Shaping a nanobody against an Hsp90 activator homologue

A glutamate sits on a loop beside a patch of aromatic and other nonpolar side chains, offering a charged group next to a greasy surface. This is our site on the target, an Activator of Hsp90 ATPase homologue 1/2-like C-terminal domain-containing protein from Psychromicrobium.

The target sequence: MATHSIGTIQTEGETKWLVLERQLSGSKEATWRAITDPALLDRFIGRWEGDPSSGEVSFFMTAEGSTEASTYRVLECSPTEKLIVESDFMGTVWHLQLTVQDNGGASSLRFAQRIDDGITLSDVGPGWEYYLDRLVAVESGESVDSIVWDDYYPSAAYQALQG

The starting nanobody, 125 residues long: DVQLVESGGGSVQAGGSLRLSCAASGKTSKIRAMGWFRQAPGKEREGVAAGRMYGDSPYYADSVKGRFTVSLDNAENTVYLQMNSLKPEDTALYYCAASTPIFGQLSKPESYQYWGQGTQVTVSS

Modelled complex:
């Protein structure tokens, strides 16, 4: 059940971002491992394969049963702090930034997606609310099965942000 | 594990109308979008119209906007395509498709994991 405020639209110059934030009970190091270790990431969204030092990885959306990889370029990887990745997903650019910060021994995660042409907020927003709540569940030792897609979509709030 | 059955194709004169339907059966709870694609002889398959289950922002190809309407009956896992003001250029084999990814793109055939056998639509001048 999604019981928190939805993400926001933030503007930096001419660029608009969908921004979602979560508070996590683990340290920033633990949260960093949850979003970068292929086995831990696979607990809530999917796994990547390949060598990040080459600048690209293959990502499999295993949470949705996909066997087809998406290529993600690794634009920045600052351990325990910031990850920037980008994919050309079917002609639409997906530019994602994840920032992890210490929060009194726990951590906070800021997820930001650049709103490029072709991004439909009323679809993409609920998707990230769902996957980030699955991350929170895994990190707190709860089952991802308690996070149910039908509770997230359709979203009147995201439809309103879409306009 | 998901099966799609189309119906409603046929022959019609230009300016006429047809209504296609497609019912999904099997493991339908994982379906997040349904839509229609078409393929004319010698051409690549193209997206026509699609919608997300319970969504309100359907996709339409530019060539059919204003003439075709896609609708979904979520309770029956059925997608419809109302085709009005048909043109000879609309002649094609029309495929129903179903998509399971949350982040799937409605217009892209690569986002669809399940496909029907197709139903022929022929528009004569």
């Amino acid at each position: 059940m999604a019981t928190h405020s939805i993400g926001t639209i933030q503007t930096e110059g001419e660029t608009k971002w969908l921004v979602l934030e979560r508070q996590l009970s683990g340290s920033k190091e633990a949260t960093w491992r949850a979003i970068t270790d292929p086995a831990l990431l696979d607990r809530f969204i999917g796994r990547w394969e390949g060598d990040p030092s080459s600048g690209e990885v293959s990502f499999f959306m295993t949470a949705e049963g996909s066997t087809e990889a998406s290529t993600y370029r690794v634009l920045e990887c600052s351990p325990t702090e910031k990850l920037i990745v980008e994919s050309d997903f079917m002609g639409t650019v997906w530019h994602l930034q994840l920032t992890v910060q210490d929060n009194g021994g726990a951590s906070s995660l800021r997820f930001a997606q650049r709103i490029d042409d072709g991004i439909t907020l009323s679809d993409v927003g609920p998707g990230w609310e769902y996957y980030l709540d699955r991350l929170v569940a895994v990190e707190s030792g709860e089952s991802v099965d308690s996070i149910v897609w039908d509770d997230y979509y359709p979203s009147a709030a995201y439809q309103a942000l879409q306009g | 594990d998901v099966q799609l059955v189309e119906s409603g194709g046929g022959s019609v004169q230009a300016g006429g109308s047809l209504r296609l339907s497609c019912a999904a059966s099997g493991k339908t709870s994982k379906i997040r979008a349904m839509g229609w694609f078409r393929q004319a002889p010698g051409k690549e398959r193209e997206g026509v119209a699609a919608g997300r289950m319970y969504g309100d922002s359907p996709y339409y190809a530019d060539s059919v906007k204003g003439r075709f309407t896609v609708s979904l009956d979520n309770a029956e896992n059925t997608v419809y395509l109302q085709m009005n003001s048909l043109k000879p250029e609309d002649t094609a084999l029309y495929y129903c498709a179903a998509s399971t990814p949350i982040f799937g793109q409605l217009s892209k055939p690569e986002s669809y994991q399940y496909w029907g056998q197709g139903t022929q639509v022929t528009v004569s001048s």

Every structure and change in binding here is computed, with nothing measured at the bench. Numbering runs sequentially along each chain and follows no antibody scheme. Each round alters the parent sequence, meaning the best design so far, and is compared with it.

That glutamate is the target's E64. At the start, the binder's CDR3 loop sets I102 against it and F103 among the nearby nonpolar residues, while E110 rests on the target's M90. From CDR1, R32 reaches the target's W149, and from CDR2, R52 reaches its D123.

We begin with T100→I in CDR3, where the threonine only grazes the target's E64. Does the variant clear the bar set by the parent sequence?

Result: No, it is predicted to fall short. Isoleucine trades a hydroxyl for more hydrocarbon yet still only grazes E64, so the contacts do not explain the decline.

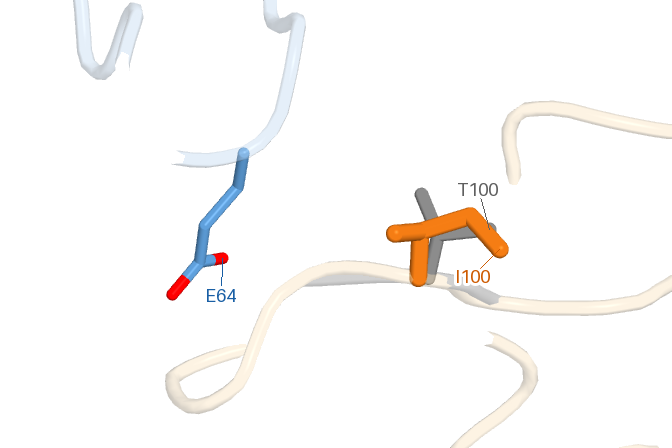
T100→I beside the target's E64, with the old side chain in gray, the new one in orange and target residues in blue. These views use one predicted model apiece and draw its polar contacts as dashes; the text goes by what most predictions agree on, which may be fewer bonds.

Round two is R52→A/Y54→E/P101→Y/I102→R. R52 forms a salt bridge with the target's D123 and lies against its Y153, while Y54 and P101 skim its P154 and E64. I102 hydrogen-bonds through its backbone to E64 and packs against the target's Y130, Y131 and W149. Does this set weaken or strengthen the modelled grip?

Result: It weakens it greatly. The binder's Y101 gains a hydrogen bond to the target's S66, and R102 a salt bridge with E64. But the D123 bridge goes, position 102 leaves both tyrosines, and the binder's E54 sits near the like charge of the target's D150. Any of these could outweigh the gains.

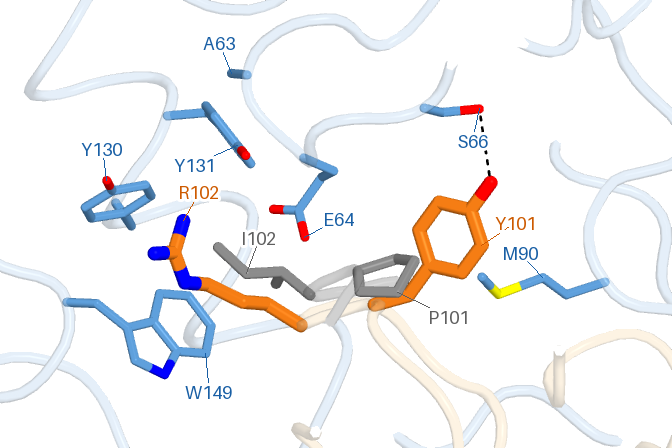
I102→R and P101→Y with the target's E64, S66, M90, Y130, Y131 and W149.

Consider R32→K, at the arginine lying on the target's W149. Would discarding this variant mean missing a better binder?

Result: No, predicted binding declines. Lysine keeps both the charge and the contact. Arginine's flat guanidinium group may simply suit an indole ring better than a compact amine does.

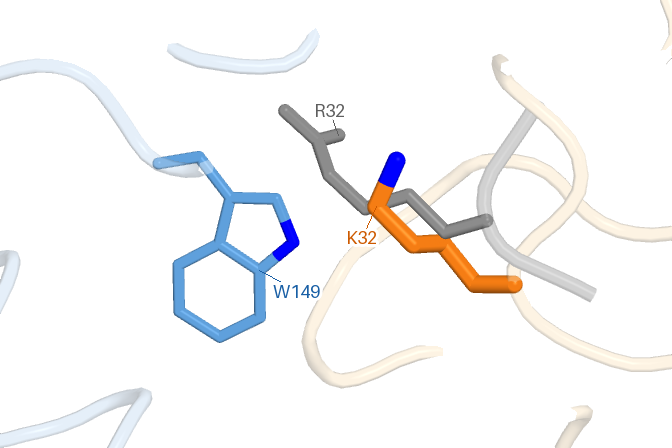
R32→K next to the target's W149.

Next, R52→I replaces the arginine that pairs with the target's D123 and leans on its Y153. Is the variant at least as good as the parent sequence?

Result: No, the prediction puts it far below. Isoleucine still touches D123, but the salt bridge and the Y153 contact vanish, and the binder shifts on the target. A long, positive side chain probably helps fix its position, which also fits round two.

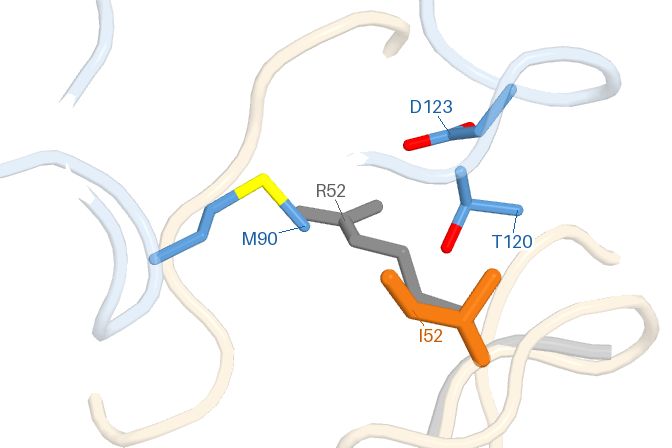
R52→I with the target's M90, T120 and D123, the old binder overlaid on the new pose.

P101→A changes a CDR3 proline that just brushes the target's E64. What happens to the computed grip?

Result: It strengthens, and P101→A enters the parent sequence. Alanine itself does little more than proline did, but the binder's T100 now hydrogen-bonds to the backbone of E64, and the backbone of F103 also bonds to that glutamate. Q105 bonds to the backbone of the target's M90, although E110 loses its contact there. Removing the rigid ring probably lets the loop settle more closely.

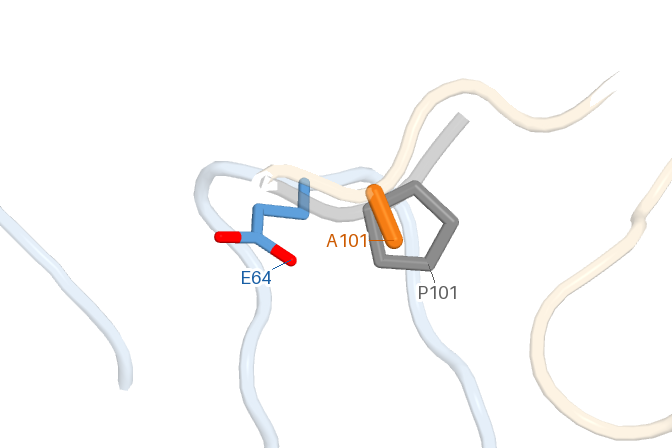
P101→A beside the target's E64.

Now take Q105→F. The glutamine rests on the target's M90 and hydrogen-bonds to that residue's backbone and to the target's T92. Would we lose a better binder by skipping it?

Result: No, expected binding drops sharply. The pose moves, and the new ring lies on the target's F89, which the binder's F103 no longer reaches. A phenyl ring cannot replace an amide's hydrogen bonds, and its bulk may displace the loop.

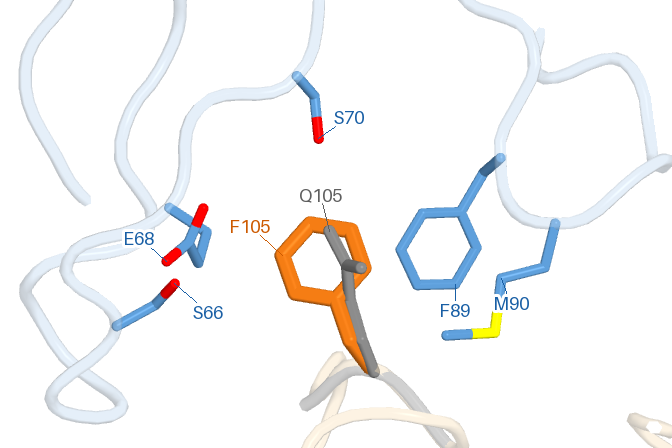
Q105→F with the target's S66, E68, S70, F89 and M90, the old binder overlaid on the new pose.

In CDR2, D56→W alters an aspartate in faint contact with the target's Q159. Does this one measure up to the parent sequence?

Result: No, it is predicted to miss by a wide margin. Tryptophan finds no lasting partner. Over in CDR3, E110 returns to the target's M90, but the hydrogen bonds from F103 to the target's E64 and from Q105 to M90 are lost. The local contacts do not explain this distant effect.

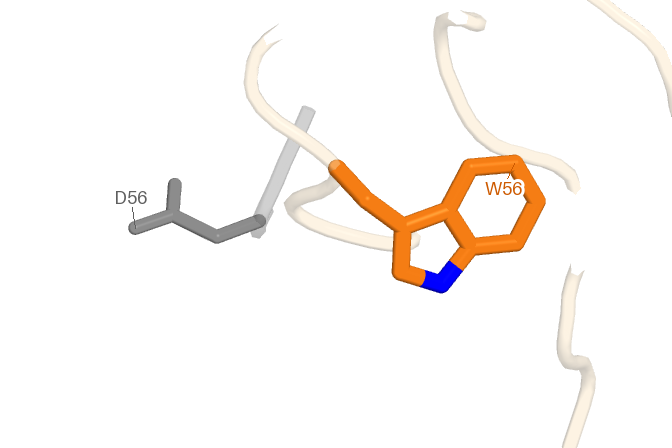
D56→W, the old binder overlaid on the new pose, with no target residue near enough to draw.

Q105→N shortens the amide side chain that bonds to the target's T92 and M90 backbone. Is the modelled grip tighter or looser?

Result: Neither, it is essentially unchanged, and the parent sequence keeps glutamine. Asparagine gives up T92 but still packs on M90 and bonds to its backbone. Set beside phenylalanine, this suggests that an amide able to reach the target's backbone matters more than the T92 bond.

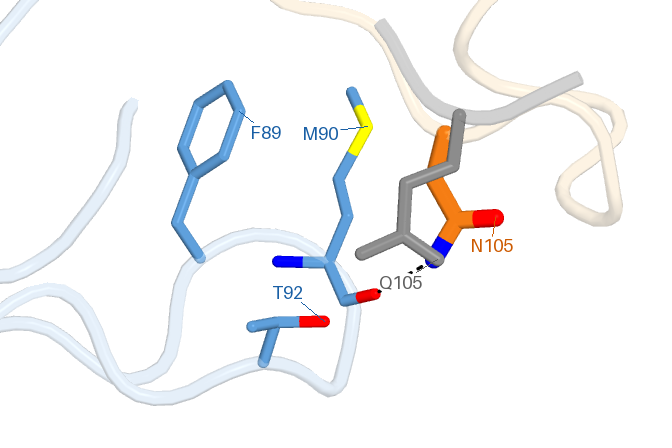
Q105→N with the target's F89, M90 and T92.

Round nine brings R32→G/G55→R/D56→K/S57→E. R32 lies on the target's W149, G55 and D56 graze its Y153 and Q159, and S57 has no regular partner. Would leaving this set out cost us a better binder?

Result: No, predicted binding is far poorer. The variant cannot be placed reliably on the target, so there are no new contacts to read. Losing the arginine and rearranging the charges of CDR2 are both plausible causes.

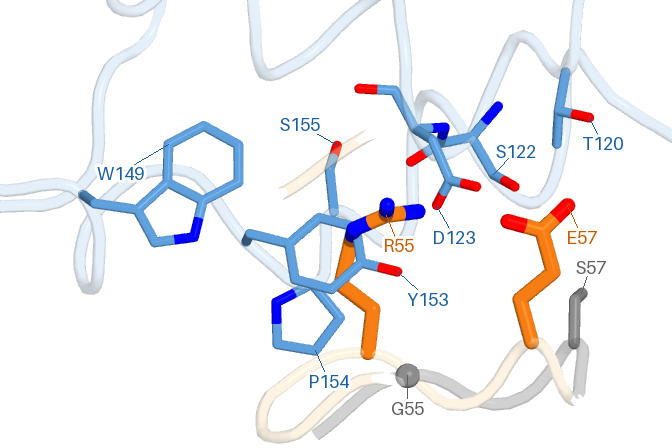
G55→R and S57→E near the target's D123, W149, Y153 and P154, the variant overlaid on the earlier design's pose.

A101→Y/G104→S/K108→M/S111→L falls entirely within CDR3. A101 and G104 lightly touch the target's E64 and M90 respectively, while K108 and S111 rest on M90. Does the variant reach the standard of the parent sequence?

Result: No, it is computed to fall far short. The binder's Y101 lies against the target's E64 and S66, M108 stays on M90, L111 covers F89 and M90, and S104 holds nothing. Meanwhile T100 loses its bond to E64, and F103 loses F89. The added bulk may unseat the loop, though no single substitution can be blamed.

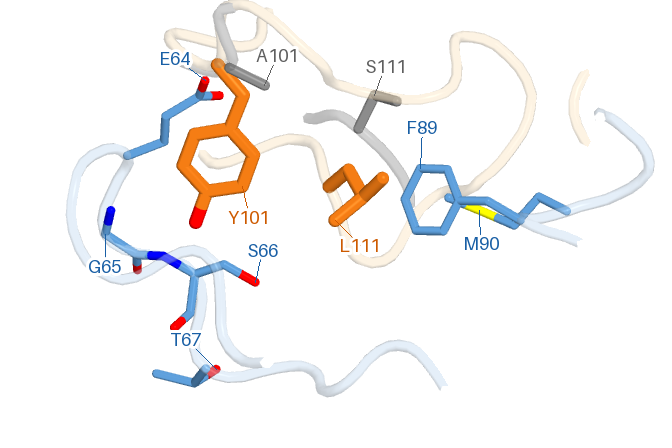
A101→Y and S111→L with the target's E64, S66, F89 and M90.

What about F103→M? The ring sits in a pocket formed by the target's M61, F89, W94, V124, G127, W128 and Y131, and its backbone bonds to E64. Which way does the predicted grip move?

Result: It becomes much weaker. Methionine stays in the pocket but loses M61, F89 and the E64 bond, and the binder's Q105 lets go of the target's M90. A new bond from the binder's D56 to the target's Q159 does not compensate. A thin, flexible chain probably fills this space less well than a ring.

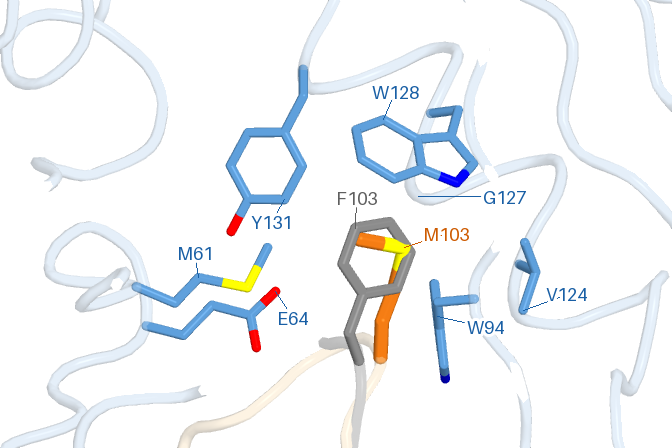
F103→M among the target's M61, E64, W94, V124, G127, W128 and Y131.

Round twelve is M53→K/T100→I/I102→V/Q113→N. M53 skims the target's Y153, T100 bonds to the backbone of its E64, and Q113 has no steady partner. I102 bonds to E64 and packs against it and the target's Y130, Y131 and W149. Would passing over this set mean missing a better binder?

Result: Yes, it is predicted to bind better, and all four substitutions join the parent sequence. V102 keeps its backbone bond and aromatic neighbours, and now packs on the target's G127 instead of E64. I100 and A101 close against E64, N113 bonds to its backbone, and R32 gains a hydrogen bond to the target's Y130. K53 still only skims Y153. The credit belongs to the set: T100→I did harm alone in round one, so it either depends on its surroundings or is offset by the others.

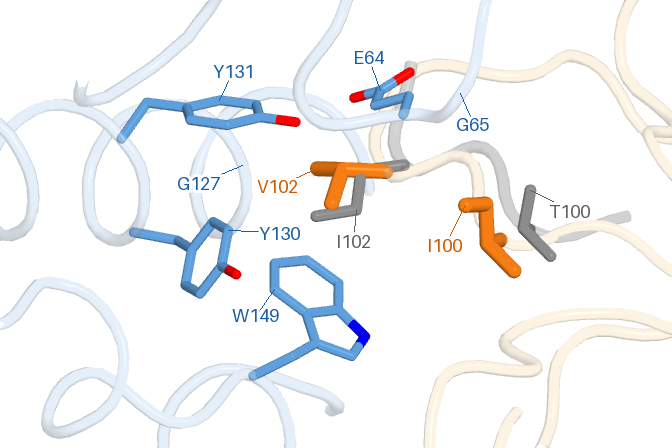
I102→V and T100→I with the target's E64, G127, Y130, Y131 and W149.

F103→L returns us to the ring that spans the target's pocket from M61 and F89 to Y131. Does leucine clear the bar?

Result: No, the prediction falls short. Leucine keeps the backbone bond to the target's E64 and most of the pocket, but misses F89. The binder's R32 loses its bond to the target's Y130, and Q105 packs on T92 instead of M90. Leucine seems to mimic the ring only in part.

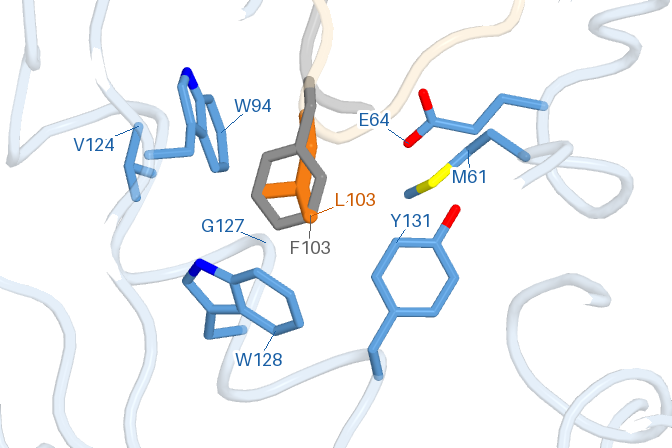
F103→L among the target's M61, E64, W94, V124, G127, W128 and Y131.

G104→L adds a side chain where the binder now makes no consistent contact. Does the modelled grip loosen or tighten?

Result: It tightens, and G104→L is carried into the parent sequence. Leucine only brushes the target's F89, but the binder's Q105 gains a hydrogen bond to the F89 backbone. The benefit may be indirect, with a less flexible loop positioning that amide.

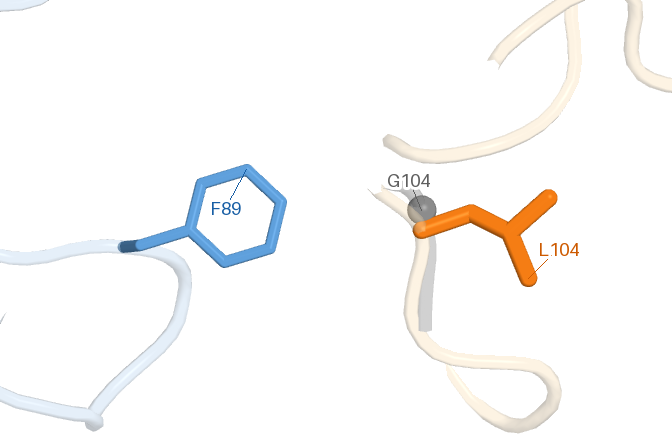
G104→L beside the target's F89.

F103→V places a short, branched side chain where the ring fills the pocket and the backbone bonds to the target's E64. Would setting it aside forfeit a better binder?

Result: No, expected binding falls steeply. Valine loses the target's M61 and F89 and the E64 bond, and the pose shifts. New contacts form, including the binder's Q105 against the target's W94, but the bonds from R32 to the target's Y130 and from Q105 to F89 disappear. Like methionine and leucine, valine seems unable to span the pocket.

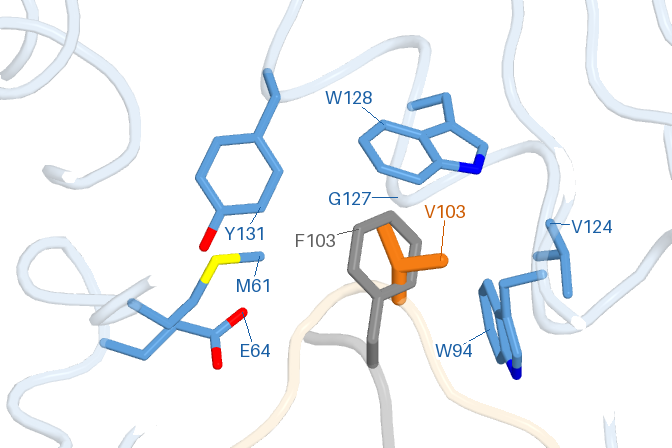
F103→V among the target's M61, E64, W94, V124, G127, W128 and Y131.

Round sixteen is K53→H/A101→N/V102→Y/L104→T. K53 and L104 graze the target's Y153 and F89, A101 rests on its E64, and V102 bonds to E64 while nestling against its G127, Y130, Y131 and W149. Can this variant match the parent sequence?

Result: No, it is predicted to be far worse, and no trustworthy pose emerges. Tyrosine may be too large for the space at 102, but the four substitutions cannot be separated.

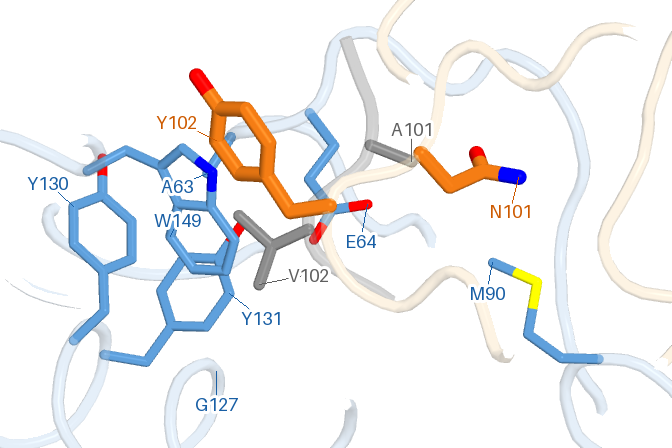
V102→Y and A101→N with the target's E64, M90, G127, Y130, Y131 and W149.

The best design overall comes from round fourteen and carries M53→K/T100→I/P101→A/I102→V/G104→L/Q113→N. It is predicted to bind far better than the start, with a confidently modelled interface.

Its sequence: DVQLVESGGGSVQAGGSLRLSCAASGKTSKIRAMGWFRQAPGKEREGVAAGRKYGDSPYYADSVKGRFTVSLDNAENTVYLQMNSLKPEDTALYYCAASIAVFLQLSKPESYNYWGQGTQVTVSS

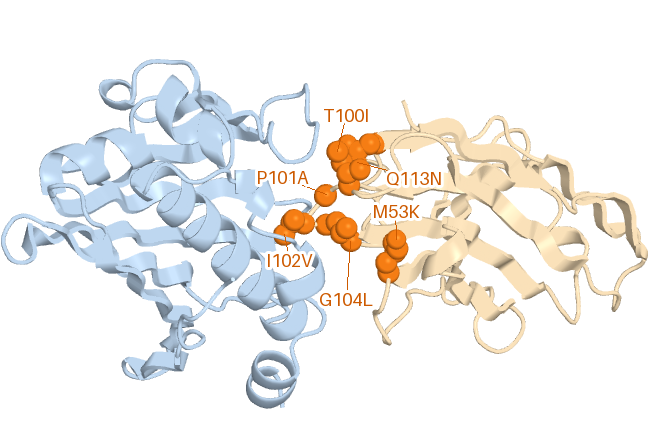
The whole final complex, with the target in pale blue, the binder in pale orange and side chains that differ from the start as orange spheres.

So what does this target want? The predictions favor phenylalanine at binder position 103, filling the pocket between the target's M61, F89, W94, W128 and Y131, with a modest branched hydrophobe at 102 against the target's Y130, Y131 and W149. They favor a CDR3 that wraps the target's E64, with alanine at 101, backbone hydrogen bonds from 102 and 103 and, as part of a set, isoleucine at 100 and asparagine at 113. Leucine suits 104, and an amide at 105 can bond to the target's backbone around F89 and M90. Arginines at 32 and 52 hold the target's W149 and D123.

The predictions argue against replacing either arginine, putting smaller aliphatic side chains at 103, or placing phenylalanine at 105 or tryptophan at 56. Tyrosine at 101 or 102 is also suspect, though it is seen only alongside other substitutions.